The target is methylmalonyl-CoA mutase from an unclassified Amycolatopsis, possibly just one domain of the enzyme.

Its sequence is: MSRAMPRVLVVELGGPDPRAVALGRVLRDEGMEVVHAGPLDTTEQVLRIAEQEDPDAVGVLGGELRATLKDVRVFYLDEPADPASGVFETPEEAAEWLRGGRSHTSGTPSDRVR

We start from a 91-residue minibinder: HVRAEPKNLREELKKHPEPGSEIEAEVSREELKEAIRVIIELLEGIEPDELKGYIAYFKGGVLTVFAAEVDRPARLRFIAELKRLLEELNQ

This is the structural model for those sequences.
Amino acid sequence: MSRAMPRVLVVELGGPDPRAVALGRVLRDEGMEVVHAGPLDTTEQVLRIAEQEDPDAVGVLGGELRATLKDVRVFYLDEPADPASGVFETPEEAAEWLRGGRSHTSGTPSDRVR
Amino acid sequence: HVRAEPKNLREELKKHPEPGSEIEAEVSREELKEAIRVIIELLEGIEPDELKGYIAYFKGGVLTVFAAEVDRPARLRFIAELKRLLEELNQ
């Protein structure tokens, strides 16, 4: 990866979710670059924004992203719909996973949320 | 979700500051250049510690702009990208 810290896109698919602001704050405190796009209506909007923002990871709240993003890690703060994604109980857990996964050689999608 | 005339973009972006607010404008090359100038001006007016900014993309003649929470490093990078694009469009 060419960036020193991950670039993360945060999106809400189920309407306004107060966890999005909290997630953004935690990730920014860790030195990550965060773009929070707010509530979006469709997966297509997420894909268009991801193409433009070129994130290393996308955090999805309040819904499931029903699409595959190439070379982009997708994670959730709720129960997973896709076991290949990172799923975490807290923003701090997501931050640790994102820091440790800046290299793709050790981060595995099969790991369960701690 | 708001469709706007290019000449009204500044006012529409100001009216819809909430993250996730979407504005679309069909733009010519010259209208795209003016839209980029407007976005740069709005971004440069944001205080350093504010979590405000925009996400934008242009496809098929349509400029789409979302209001977003953007930190200062990401905002500055986007401004630089917009200035580079504007310079390319001016050649």

The target site includes a strand from Glu33 to His36, its flanking loops, a helix bearing Gln45, Arg48, Ile49, Gln52 and Glu53, and the nearby Arg7 and Arg28. All structures and binding effects here are computed, not measured. Each binder mutant is compared with the parent, the best design so far.

Does changing loop residue Asp71 to Glu cost affinity? The starting binder has no reliable placement on the target, so we have no contacts to consult. Yes, predicted affinity falls. The mutant also lacks a reliable placement, leaving the cause unclear.

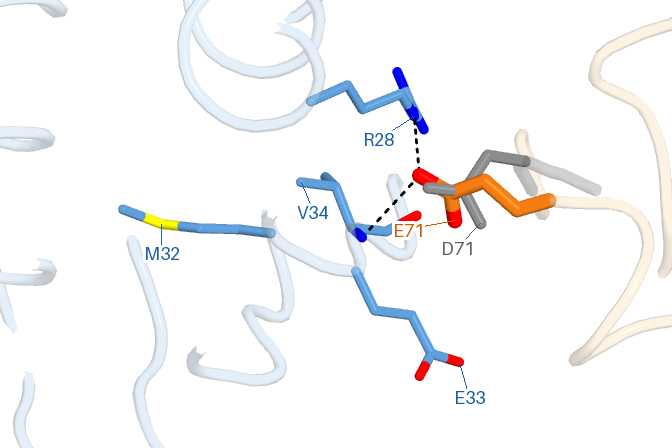
Asp71 to Glu near target Arg28 and Met32 to Val34, with the old side chain gray, the new orange and the target blue. Dashes in these pictures mark polar contacts in a single prediction; the text counts only contacts that most of the models share.

Is a mutant with Glu22 to Gln in strand 2 and Arg77 to Tyr in helix 3, neither with known contacts, stronger or weaker? Weaker, by prediction. Its docking stays uncertain, and we cannot apportion the loss.

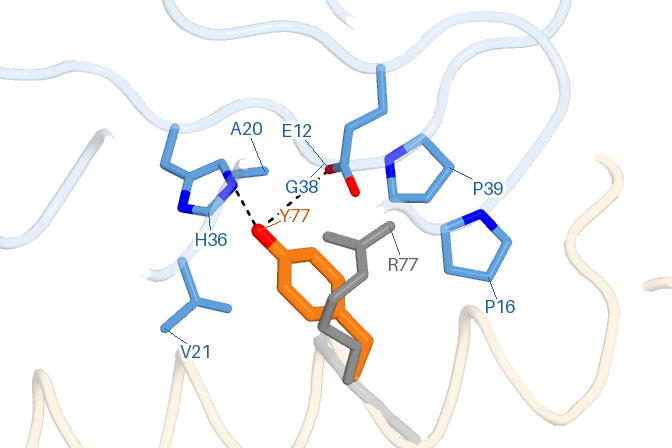
Arg77 to Tyr near target Pro16, His36 and Pro39, with the parent overlaid on the mutant's pose.

What follows from Arg77 to Tyr alone? Weaker engagement is expected. This substitution is unfavorable by itself, though there is still no dependable interface to explain why.

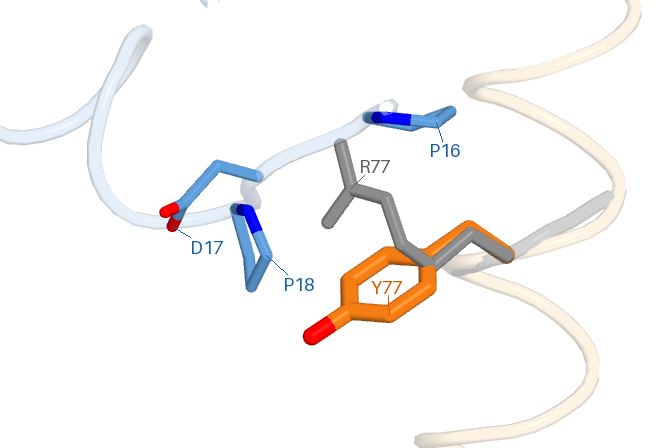
Arg77 to Tyr near target Pro16, Asp17 and Pro18, with the parent overlaid on the mutant's pose.

Should we avoid Asp71 to Trp, which exchanges a charge for a large aromatic ring? Yes, modelled binding drops. Once more, no trustworthy contacts emerge.

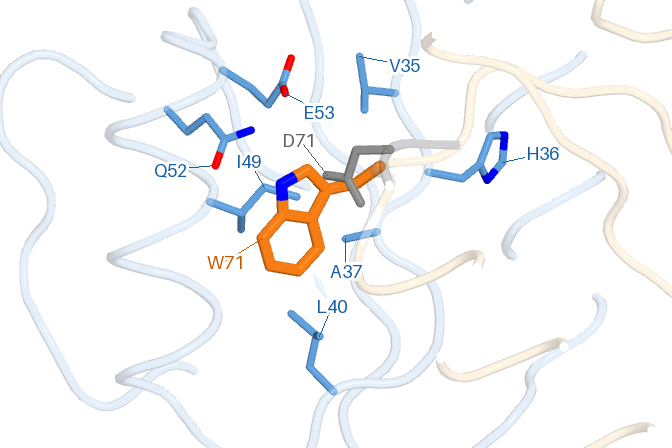
Asp71 to Trp near target Val35, Leu40 and Ile49, with the parent overlaid on the mutant's pose.

Does Ala68 to Asp, adding a charge to strand 4, lose affinity? Yes, computed affinity is lost. Neither version docks convincingly, so the reason remains open.

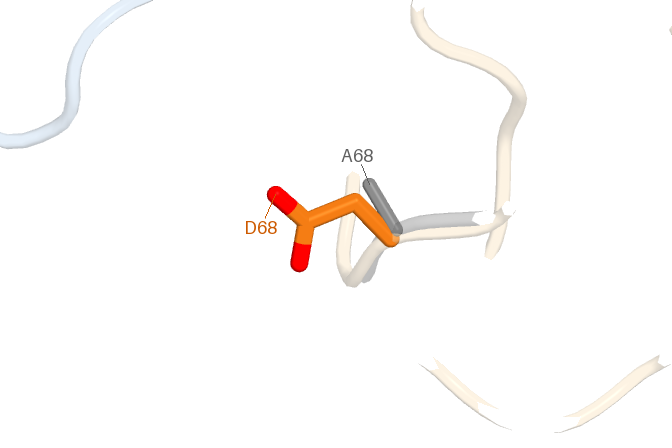
Ala68 to Asp, with the parent overlaid on the mutant's pose and no target residue close enough to draw.

Does Asp71 to Asn, swapping an acid for its amide, make a stronger or weaker binder? A far stronger one, by prediction, and it becomes the parent. Asn71 lies against target Arg28 and Val34, hydrogen-bonds to the backbone of Met32 and Val34, and pairs its own backbone with Val34. A short amide probably suits this exposed backbone because it both donates and accepts hydrogen bonds. The acidic side chains cannot donate, and Trp is much bulkier.

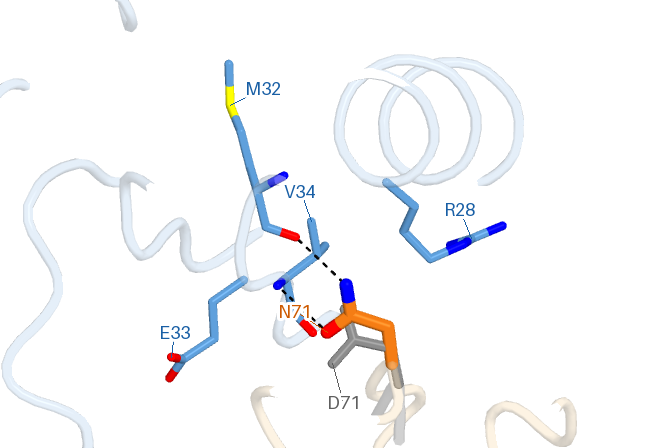
Asp71 to Asn beside target Arg28, Met32 and Val34.

Binder Leu51, in a loop, rests against target Arg28. What would Leu51 to Glu do? Far weaker engagement is predicted, and the placement becomes unreliable. An acid beside arginine looks attractive, but nonpolar contact with the arginine side chain may matter more.

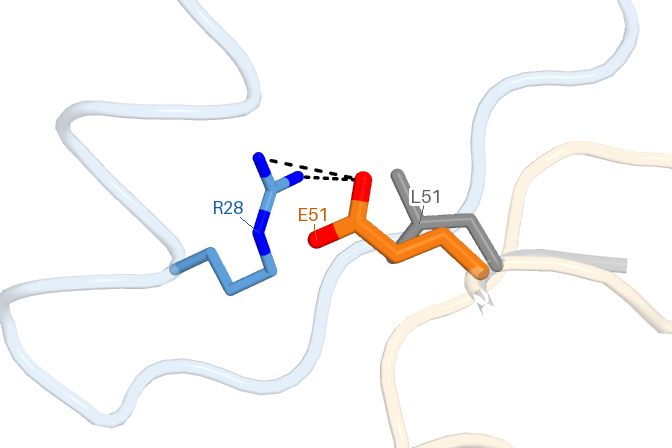
Leu51 to Glu beside target Arg28.

Binder Val70 contacts target Val35, while binder Arg77 lies against target Arg7 and Glu33 and forms salt bridges with Glu33 and Glu53. Should Val70 to Ile with Arg77 to Tyr be avoided? Yes, predicted binding drops sharply, and no convincing complex remains. Tyrosine cannot make those salt bridges and isoleucine may crowd the strand, but their shares are unresolved.

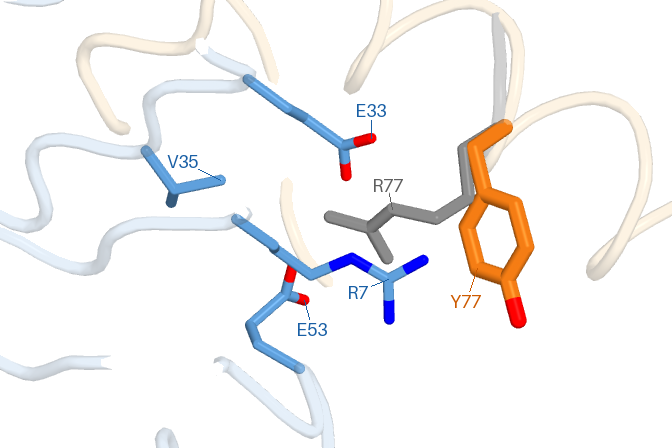
Arg77 to Tyr on the parent's pose, near target Arg7, Glu33 and Glu53.

Binder Ala56 grazes target Gln52, and binder Phe66 sits against target Leu40 and Ile49. Does Ala56 to Val with Phe66 to Tyr lose affinity? No, it gains predicted affinity, and both substitutions are kept. Val56 still only grazes Gln52, while Tyr66 contacts target Ile49 and Arg48, hydrogen-bonding to the latter. Binder Phe78 now meets target Val35 and Glu53, although binder Tyr57 loses Gln52. The added hydroxyl may help, as may valine's preference for strands; neither is tested alone.

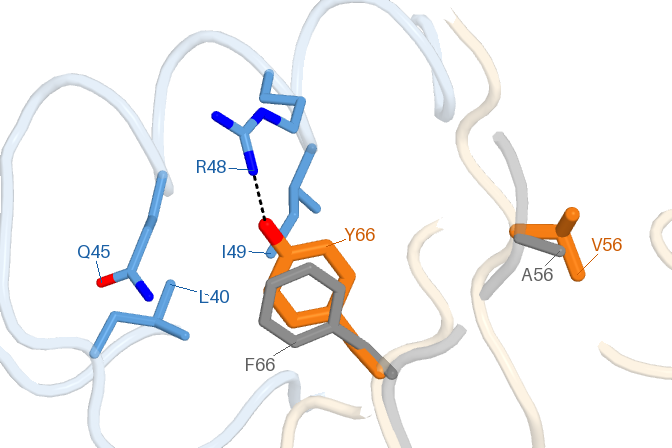
Phe66 to Tyr and Ala56 to Val, with target Leu40, Arg48 and Ile49.

Binder Ile55, in strand 3, nestles among target Val35, Ile49 and Glu53. Is the Ile55 to Tyr mutant stronger or weaker? Far weaker in the modelling, with no settled placement. The ring is probably too large for this mostly nonpolar patch.

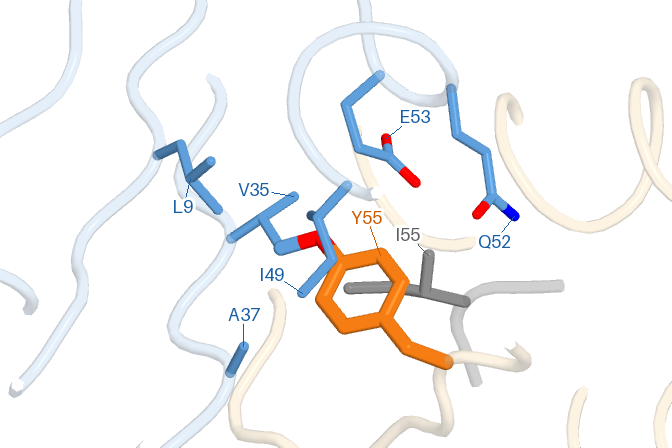
Ile55 to Tyr among target Val35, Ile49 and Glu53.

Binder Arg77 bridges target Glu33 and Glu53, while binder Glu81 just brushes target Gln52. What follows from Arg77 to Lys with Glu81 to Leu? Much weaker engagement is expected. Lys77 only skims target Arg7 and Glu33, and Leu81 finds no lasting partner. Binder Glu22 and Tyr66 lose their hydrogen bonds to target Gln45 and Arg48, though binder Ile55 gains target Ala37. Lysine may be unable to span two acids as arginine does, but Leu81 could also contribute.

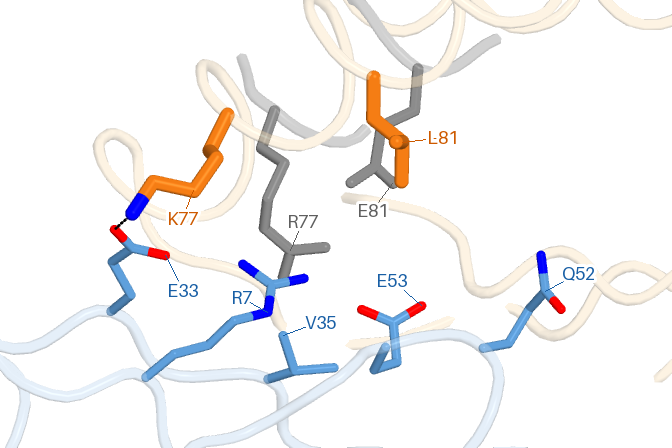
Arg77 to Lys and Glu81 to Leu, near target Glu33, Gln52 and Glu53.

Binder Ala68 lightly touches target Val35, His36 and Ala37. Should we avoid Ala68 to Trp combined with Arg77 to Lys at the salt-bridging position? Yes, computed binding falls steeply, and docking becomes uncertain. Added bulk, lost salt bridges or both could be responsible.

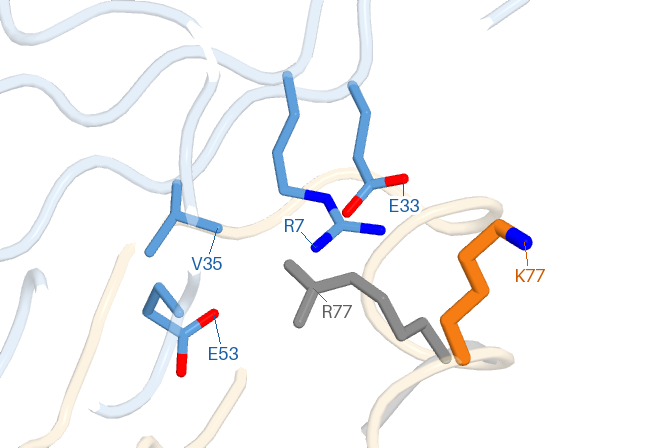
Arg77 to Lys on the parent's pose, near target Arg7, Glu33 and Glu53.

Does Ala68 to Trp lose affinity on its own? Yes, the predicted loss is large even with Arg77 intact, again without a dependable complex. There is probably too little room for an indole against the target strand.

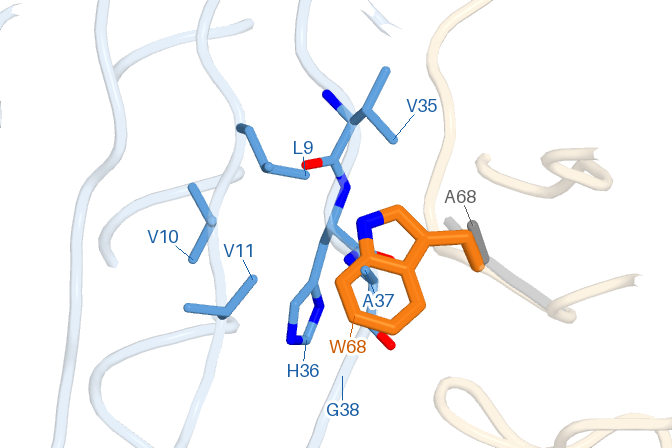
Ala68 to Trp on the parent's pose, near target Val35, His36 and Ala37.

Binder Ala74, in helix 3, sits against target Glu33. Does Ala74 to Asn bind more strongly or more weakly? Far more weakly, by prediction. Asn74 keeps that contact, and binder Glu69 gains hydrogen bonds to target Arg28 and His36. However, binder Asn71 loses its packing with target Arg28, its bond to Met32 and its backbone pairing with Val34. The larger side chain seems to dislodge the neighboring loop.

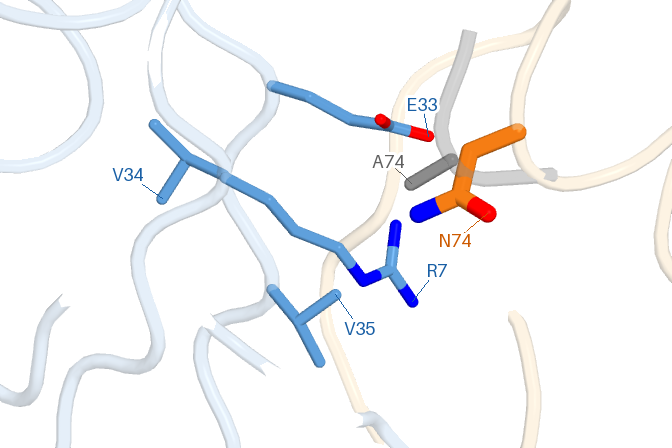
Ala74 to Asn beside target Arg7, Glu33 and Val34.

Binder Pro73 scarcely reaches target Glu33, much as binder Ala68 skims the target strand. What comes of Ala68 to Ile with Pro73 to Asp? Weaker engagement is predicted. Ile68 presses against target Val35 and Ala37, while Asp73 has no consistent contact. Binder Glu24 gains a salt bridge to target Arg48 and binder Glu69 gains hydrogen bonds, but binder Ile55 loses Val35 and binder Tyr66 loses Arg48. New contacts may be displacing better ones, through either substitution.

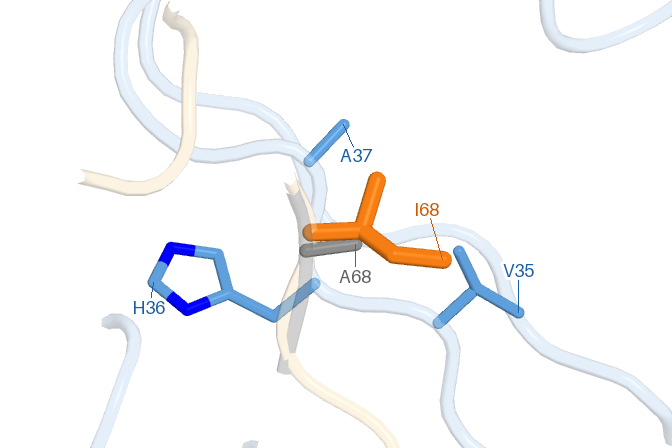
Ala68 to Ile beside target Val35, His36 and Ala37.

Binder Tyr57, in strand 3, leans on target Arg48. Should Tyr57 to Ile be avoided? No, it boosts predicted binding and gives the new parent. Ile57 reaches target Arg48, Ile49 and Gln52, and binder Ile55 adds target Ala37, although binder Tyr66 stops packing against Arg48. A compact, branched side chain probably fits this helix face more closely.

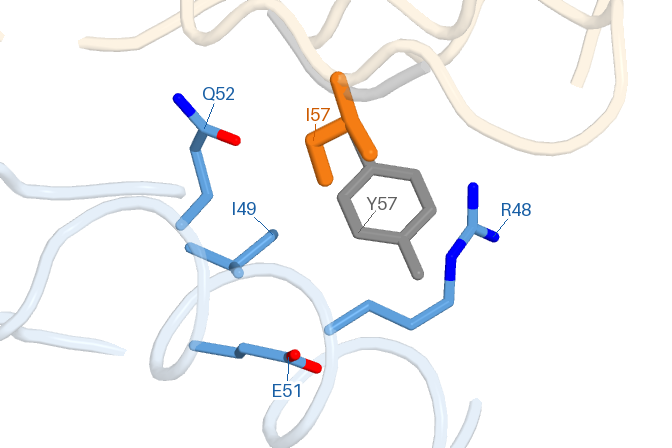
Tyr57 to Ile against target Arg48, Ile49 and Gln52.

Binder Tyr66 now covers target Leu40 and Ile49. Does Tyr66 to Asp cost affinity? Yes, modelled affinity falls greatly, and no reliable placement survives. A short acid is presumably a poor cover for nonpolar residues that both Phe and Tyr can shield.

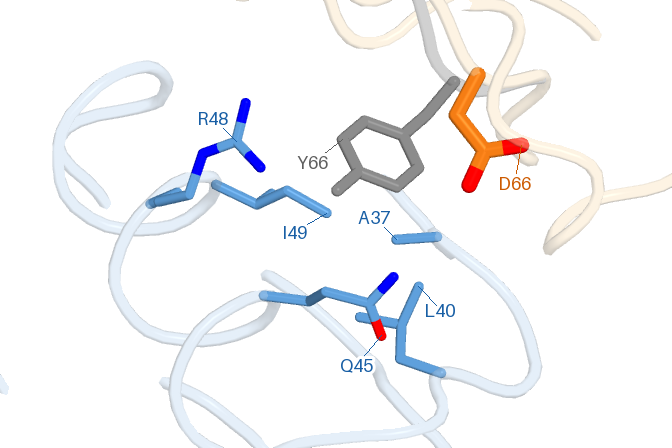
Tyr66 to Asp on the parent's pose, near target Leu40, Arg48 and Ile49.

Binder Ile55 contacts target Val35, Ala37, Ile49 and Glu53. Is the Ile55 to Glu mutant stronger or weaker? Far weaker, by computation, with its docking unresolved. It would likely bury a charge beside another acid. Taken with the tyrosine result, this suggests a need for a moderately sized hydrophobic residue.

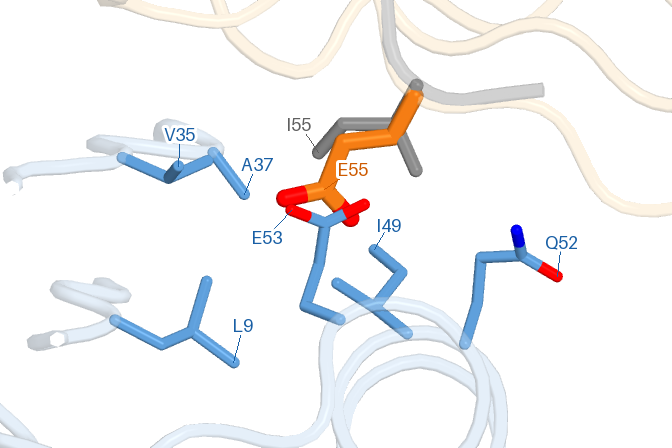
Ile55 to Glu among target Val35, Ala37, Ile49 and Glu53.

Binder Pro19, in a loop, brushes target His36 through Pro39. What would Pro19 to Met do? Far weaker engagement is expected, without a credible complex. Such light contacts do not explain the loss, though proline's rigidity may help shape the loop.

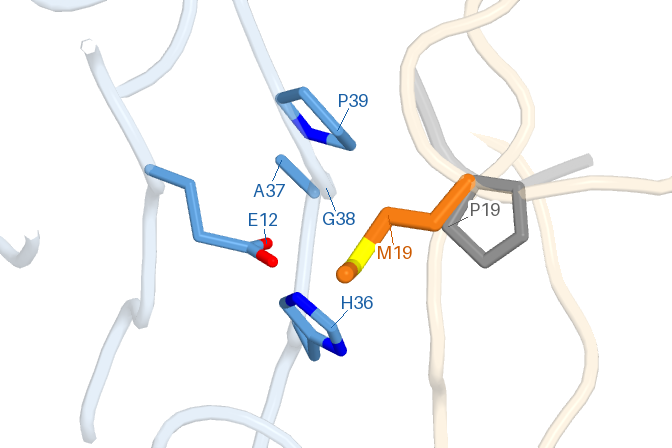
Pro19 to Met near target His36 through Pro39.

The best design carries Ala56 to Val, Tyr57 to Ile, Phe66 to Tyr and Asp71 to Asn, and is predicted to bind far better than the start, through a confidently modelled interface.

Its sequence is: HVRAEPKNLREELKKHPEPGSEIEAEVSREELKEAIRVIIELLEGIEPDELKGYIVIFKGGVLTVYAAEVNRPARLRFIAELKRLLEELNQ

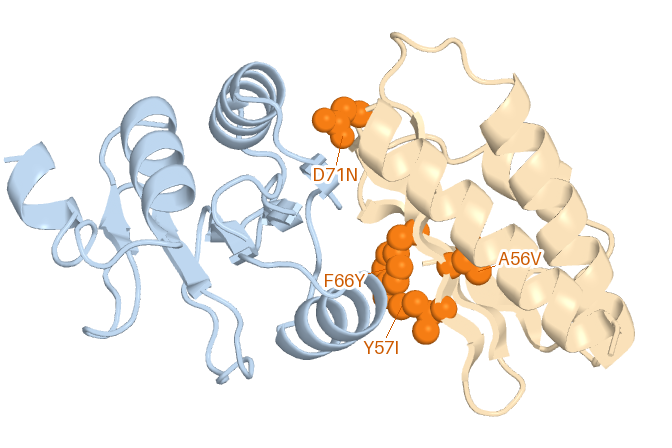
The final complex, with the target pale blue, the binder pale orange and side chains that differ from the start as orange spheres.

What, then, does this target want? The predictions favor a binder that satisfies its exposed backbone. Binder Gly20, Glu69 and Asn71 pair with target Ala37, His36 and Val34, respectively, and the small amide at 71 brings the clearest gain. They also favor nonpolar cover: isoleucines at binder positions 55 and 57, an aromatic ring at 66, and binder Val70 and Phe78, spread over the patch around target Val35, Leu40 and Ile49. At the edges, they favor keeping binder Leu51 against target Arg28 and binder Arg77 between target Glu33 and Glu53.

In the binder, the predictions argue against acids at 51, 55, 66 and 71, a large ring at 55, enlarging Ala68 or Ala74, and exchanging Pro19 for methionine. Extra contacts appear to be a poor trade when they disturb the backbone pairing or the nonpolar packing.